The target is a GNAT family N-acetyltransferase from Lactobacillaceae, or possibly one domain of it. Its sequence: MEIKSSNSLESSVYKDALALRKEVFIMEQGVSLELEVAGEKGPLYFTGYLDELPVATARAFEEEPGVWHIQRVAVKKEHRGQGLASELLNGIEVSARDHKINTLTLGAQDQAQAFYKKLGYQVVGEGFMEAGIAHHRMDKSLLS

The starting design was a 78-residue helical minibinder: NRERERRRALRIARELVRLFAEARARGEDSLTPAQVYAFAKAHGVTYAQMRRYVQLLLEHSGDPDVRHYAIIQLAAMG

In silico complex, binder last:
Amino acid sequence: MEIKSSNSLESSVYKDALALRKEVFIMEQGVSLELEVAGEKGPLYFTGYLDELPVATARAFEEEPGVWHIQRVAVKKEHRGQGLASELLNGIEVSARDHKINTLTLGAQDQAQAFYKKLGYQVVGEGFMEAGIAHHRMDKSLLS
Amino acid sequence: NRERERRRALRIARELVRLFAEARARGEDSLTPAQVYAFAKAHGVTYAQMRRYVQLLLEHSGDPDVRHYAIIQLAAMG
Repeated sequence: MEIKSSNSLESSVYKDALALRKEVFIMEQGVSLELEVAGEKGPLYFTGYLDELPVATARAFEEEPGVWHIQRVAVKKEHRGQGLASELLNGIEVSARDHKINTLTLGAQDQAQAFYKKLGYQVVGEGFMEAGIAHHRMDKSLLS
Repeated sequence: NRERERRRALRIARELVRLFAEARARGEDSLTPAQVYAFAKAHGVTYAQMRRYVQLLLEHSGDPDVRHYAIIQLAAMG
């Protein structure tokens, strides 16, 4: 999978990311457009491509110096179960090191903890509810 | 103590409402990550505590504009 990144809302990377998010979060999961497009300005957008077809996306923003917060992880329906989310997150990790980031963080649904633990994330802090679903913050240190 | 913590929380909440109003006046639907970080640092709170303050505004504000902005802000921070 080829992974491209951009911080420009005018880029094909962003437009492809938004199209995937609309498919996954709006059409499949019923998130409203207004909530889905919250906070669009600022993040670095990542889109993964198979033969120029956009199949996976995420975004990252600097929550504090040296810490990226990853959000909006989505994989195209027919391409799920092939390790593409893991490959995308590994590519974001490479980009984070290049940007002098030393910690990745995200809010994981509790049922997804095993997936992130396999990628080297660890549960930190107390649980919280978001949209009626239990979550925990999970962090991965990039210091080696 | 509880009284000192409550006064601090009320001060943070009032300042956050003011920051929302300023951003709204500029046509911004949410605070940027840099604005959240700067506010959090100025008040000695974490990102998680900031999410909690925004959640409290959603739950307890009598102003529908504040509640709406809080909904969008939580989605941006998630």

The site on the target spanned a helix and loop from E34 to K41, a strand region including F61, E63, H69 and Q71 with nearby R72, and a patch around F128, E130 and R137. All structures and outcomes here came from prediction, and none from an assay.

## Candidate 1

Carrying Y47→F/H68→R, the binder was predicted to be no different in strength from the starting design. On binder helix 3, F47 lay against the target's F61, E63 and H69, as tyrosine had. On helix 4, R68 replaced a hydrogen bond to the target's E34 with a salt bridge. Neither mutation was kept.

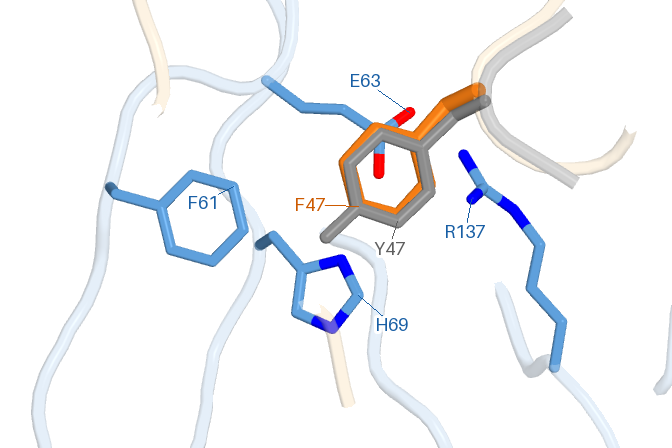
Y47→F beside F61, E63, H69 and R137, with the old side chain gray, the new one orange and target residues blue. Dashes in these pictures mark polar contacts in a single prediction; the text goes by what most predictions agree on, which may be fewer bonds.

## Candidate 2

The Y47→F/A48→D variant was expected to bind more tightly, and became the working design. F47 retained its partners, while D48 formed a salt bridge with the target's R137 where alanine had made no steady contact. The charge pairing was plausible, but neither mutation was tried alone here.

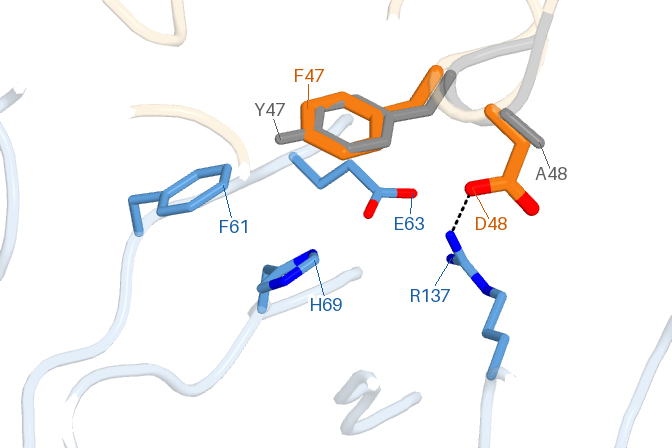
Y47→F/A48→D with the target's F61, E63, H69 and R137.

## Candidate 3

With D48→M/M77→Q, predicted binding ranked far below the working design. M48 packed against the target's F128 and R137 but gave up the salt bridge, and Q77 settled against F61, which methionine had only grazed. New contacts elsewhere did not compensate, and the two mutations' effects could not be separated.

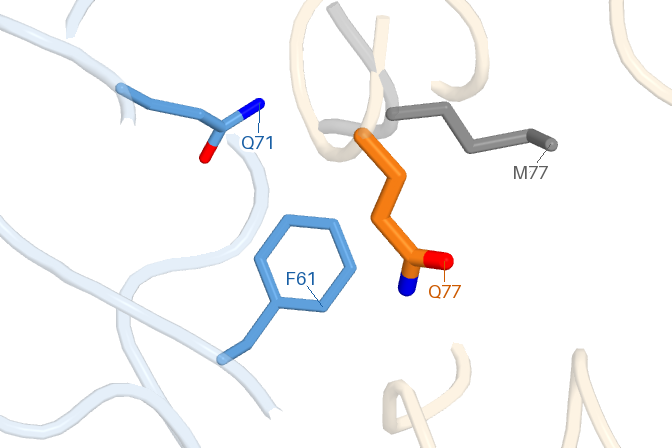
M77→Q with the target's F61 and Q71.

## Candidate 4

I72→V left the modelled complex about as stable as before. The shorter side chain on helix 4 still met the target's E34 and A38, so the extra carbon seemed dispensable. The working design retained isoleucine.

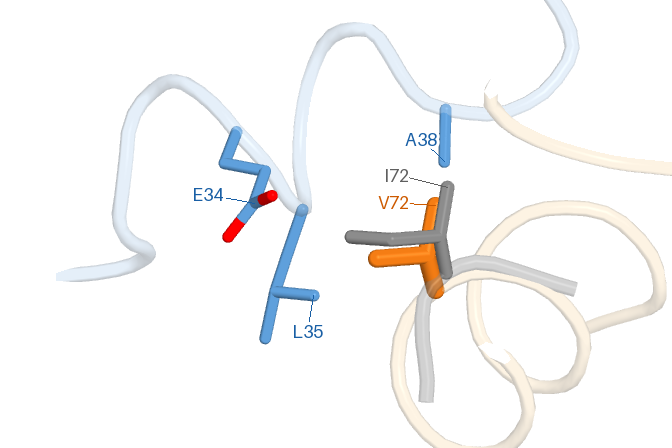
I72→V with the target's E34, L35 and A38.

## Candidate 5

Predicted binding after I71→V/A75→P was far weaker, and the binder could not be placed reliably. I71 had only brushed the target's L35, whereas A75 had packed against it and made a backbone hydrogen bond to R72. Proline may have distorted helix 4, though it was not tested separately.

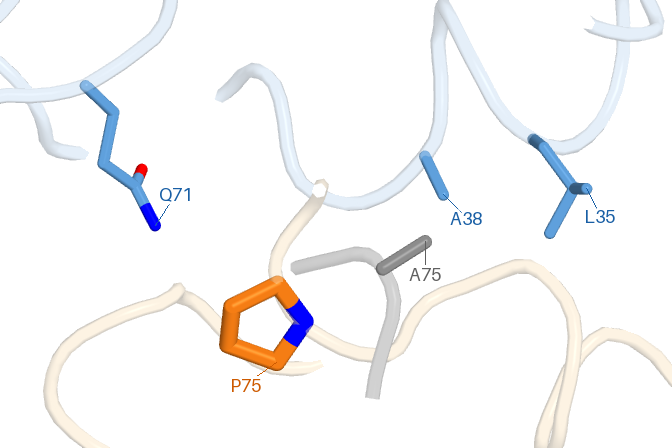
A75→P with the target's L35, A38 and Q71.

## Candidate 6

Carrying G78→E, the binder probably bound about as well as the working design. Its last residue kept a backbone hydrogen bond to the target's H69 and gained a salt bridge with R72, but also lay against the like-charged E130. Attraction and repulsion may have cancelled, and the mutation was dropped.

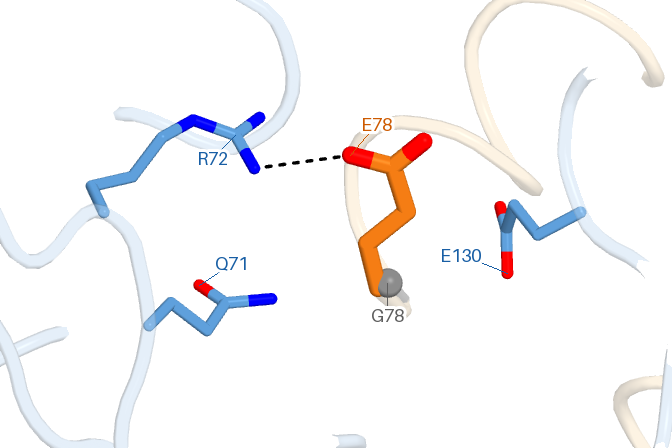
G78→E with the target's Q71, R72 and E130.

## Candidate 7

The F47→K variant was expected to bind far less tightly, and had no dependable pose. Although the target's E63 offered an opposite charge, a flexible lysine was presumably a poor substitute for the ring that had rested on F61, E63 and H69.

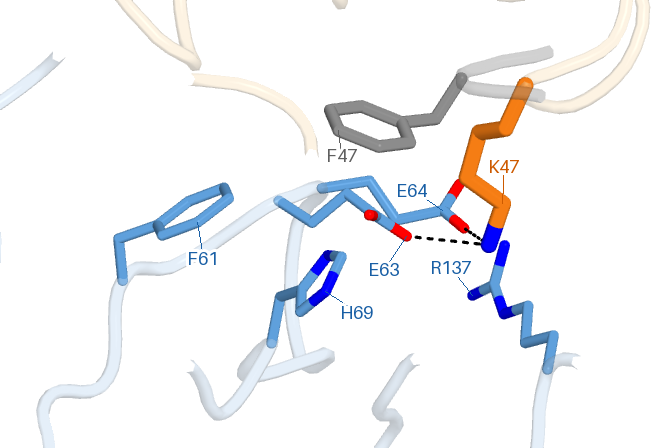
F47→K with the target's F61, E63, E64, H69 and R137.

## Candidate 8

With A75→E, the binder likely ranked below the working design. Glutamate touched the target's L35 and A38 and traded the backbone bond to R72 for a salt bridge, while approaching the negative E130. A larger, charged residue seemed ill suited to this close-packed position.

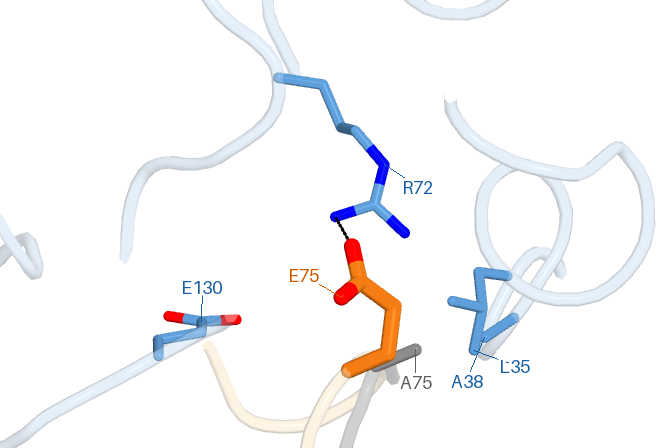
A75→E with the target's L35, A38, R72 and E130.

## Candidate 9

R51→L greatly destabilized the modelled complex, leaving its arrangement uncertain. Arginine on helix 3 had packed against the target's F128. Leucine might seem a natural partner for that ring, but it lacks arginine's reach and its charge, either of which could have mattered.

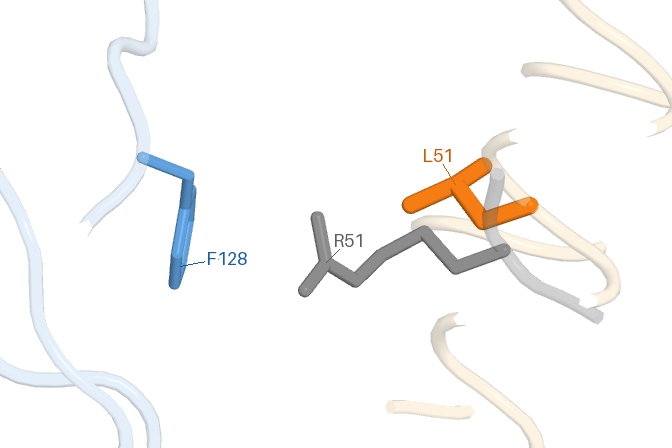
R51→L, laid onto the earlier design's pose, with the target's F128.

## Candidate 10

Predicted binding after G78→S was stronger, and this became the working design. The terminal backbone now hydrogen-bonded to the target's Q71 and R72 instead of H69, and serine packed against E130. It probably helped to make that contact without bringing another negative charge.

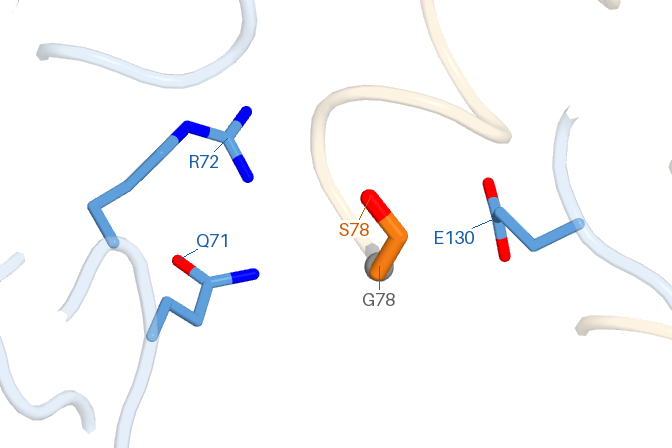
G78→S with the target's Q71, R72 and E130.

## Candidate 11

Carrying F47→M/R51→I, the binder was probably weaker than the working design. M47 kept the target's E63 but lost F61 and H69, while I51 still touched F128. The binder's D48 also lost its salt bridge to R137, and S78 its bond to R72. Either mutation could have been responsible.

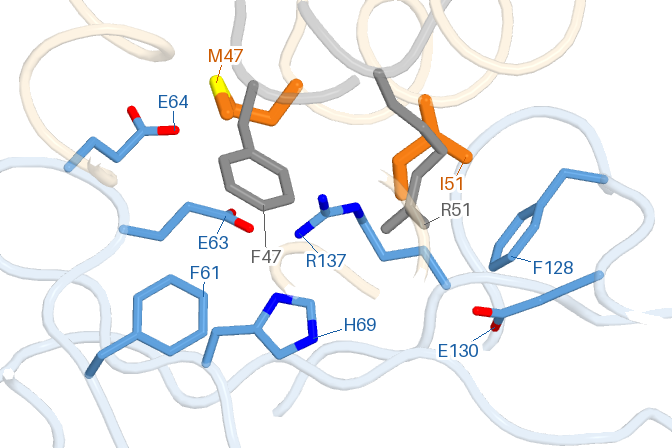
F47→M/R51→I with target residues including F61, E63, H69 and F128.

## Candidate 12

The F20→V variant was expected to bind more tightly, and became the working design. Neither residue at this helix 1 position steadily touched the target. Yet the binder's R24 gained a salt bridge to E34, and its D29 reached A38 and the G39 backbone, while F47 lost H69 and S78 lost R72. The smaller side chain may have let helix 1 and the following loop settle closer.

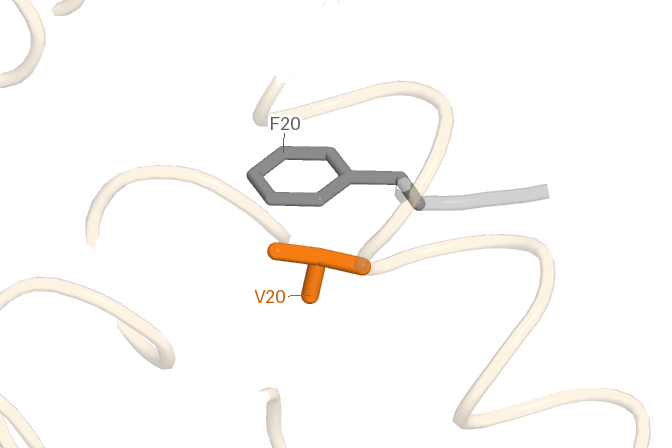
F20→V, with no target residue close enough to be drawn.

## Candidate 13

With Q55→H/A76→V, predicted binding ranked below the working design. H55 packed on the target's F128, where glutamine had just skimmed M129, and V76 added G39 to alanine's contacts with A38 and Q71. However, the binder's D29, S30 and T32 lost contacts with the target's A38, G39 and K41. Valine may have crowded that loop, though histidine's part was unresolved.

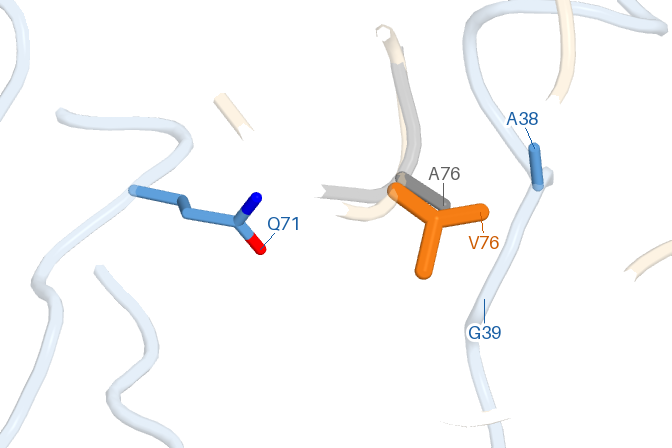
A76→V with the target's A38, G39 and Q71.

## Candidate 14

A75→L destabilized the predicted complex. Leucine preserved the contacts with the target's L35 and R72, but the binder's D29 and A76 came away from A38, and its I72 from E34. As with glutamate, the added bulk seemed to fit poorly.

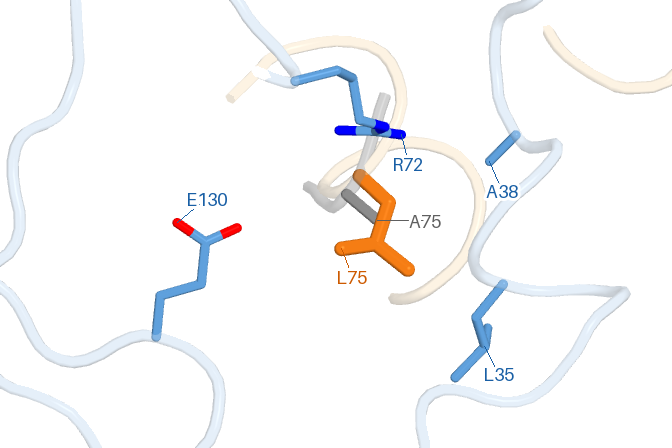
A75→L with the target's L35, A38, R72 and E130.

## Candidate 15

Predicted binding after D48→G was about the same, and aspartate stayed. The salt bridge to the target's R137 disappeared, while the binder's R51 left F128 to pair with E63. Either that rearrangement compensated, or the original bridge had contributed little.

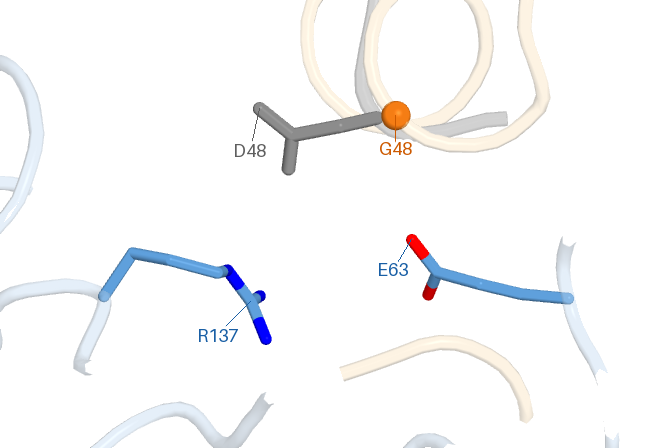
D48→G with the target's E63 and R137.

## Candidate 16

Carrying A76→P/S78→G, the binder was probably far weaker, and no reliable pose emerged. Both original residues had made backbone hydrogen bonds to the target's Q71. Since glycine had been tolerated earlier, proline was the likelier cause, as it lacks a backbone NH and strains helices.

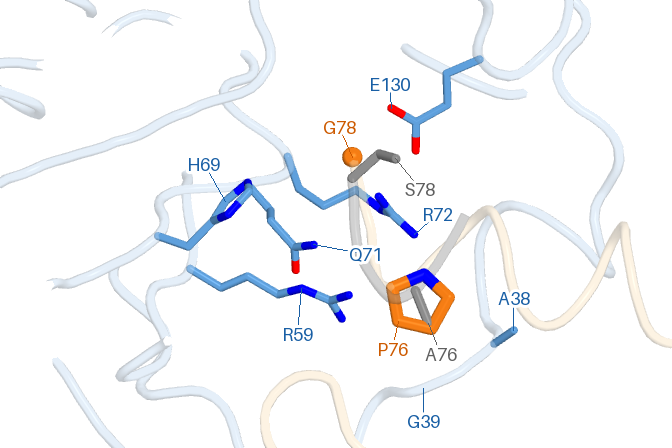
A76→P/S78→G with target residues including A38, G39, Q71 and R72.

## Candidate 17

The F47→L variant was expected to bind far less tightly. Leucine touched only the target's E63, losing the F61 contact and both the packing and the backbone bond with E64. The binder's R51 shifted from F128 to E63 and H69. Hydrophobicity alone apparently could not replace a broad aromatic ring.

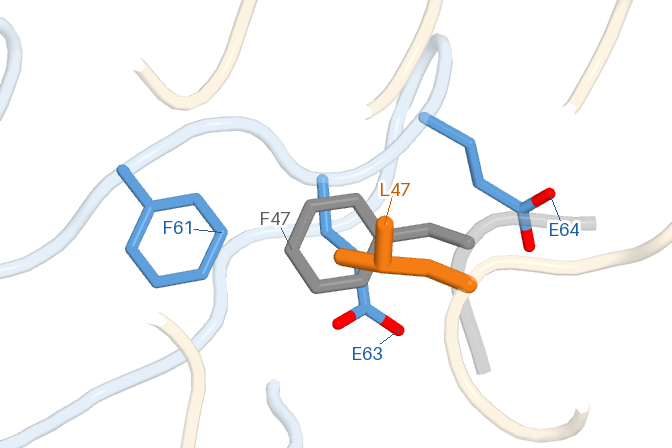
F47→L with the target's F61, E63 and E64.

## Candidate 18

With R24→K, predicted binding ranked alongside the working design. Lysine kept the salt bridge to the target's E34, while the binder's D29 moved from A38 and G39 to V37. Either positive residue seemed adequate, and arginine was retained.

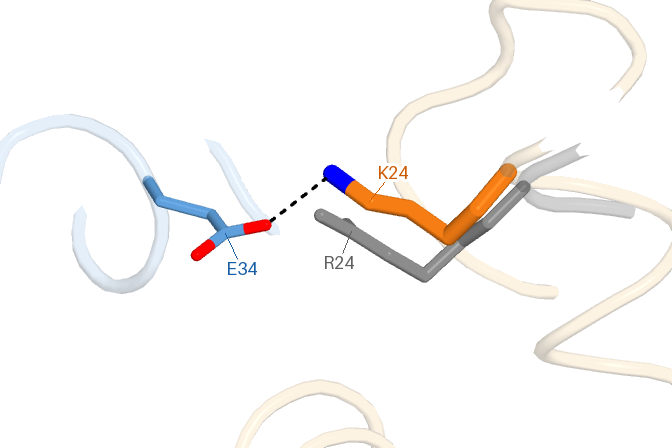
R24→K with the target's E34.

## What the target wants

The best design was candidate 12, which carried F20→V/Y47→F/A48→D/G78→S and was predicted to bind far better than the start, with a confidently modelled interface.

Final sequence: NRERERRRALRIARELVRLVAEARARGEDSLTPAQVYAFAKAHGVTFDQMRRYVQLLLEHSGDPDVRHYAIIQLAAMS

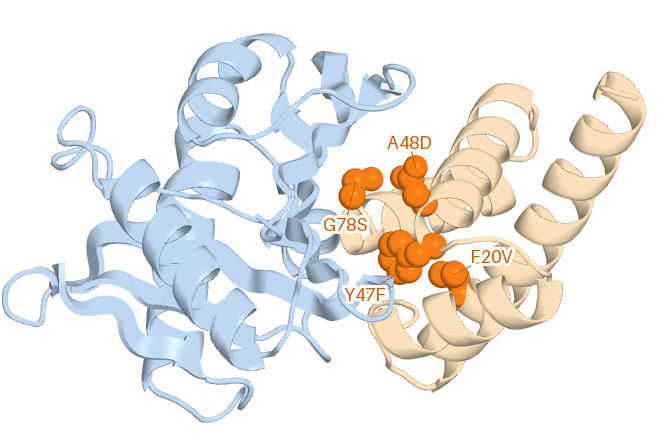
The final complex, with the target pale blue, the binder pale orange and side chains that differ from the start as orange spheres.

The predictions favored an aromatic ring at binder position 47, against the target's F61 and E63, and arginine at 51 near F128. Helix 4 did best with alanine at 75 and 76, close to the target's L35 and A38, where the binder's backbone could also bond to Q71 and R72. Small, neutral serine suited position 78 beside E130.

They also favored valine over phenylalanine at binder position 20, which accompanied closer contact between the 29–32 loop and the target, and accepted either arginine or lysine at 24 opposite E34. Position 72 tolerated valine, and the salt bridge from 48 was dispensable. The binder's P33 and Y37 packed against the target's F61 and E64–P65, but were never varied.

The changes to avoid, by these predictions, were a non-aromatic residue at 47, a branched hydrophobe at 51, bulk at 75 and possibly 76, and probably proline near the end of helix 4.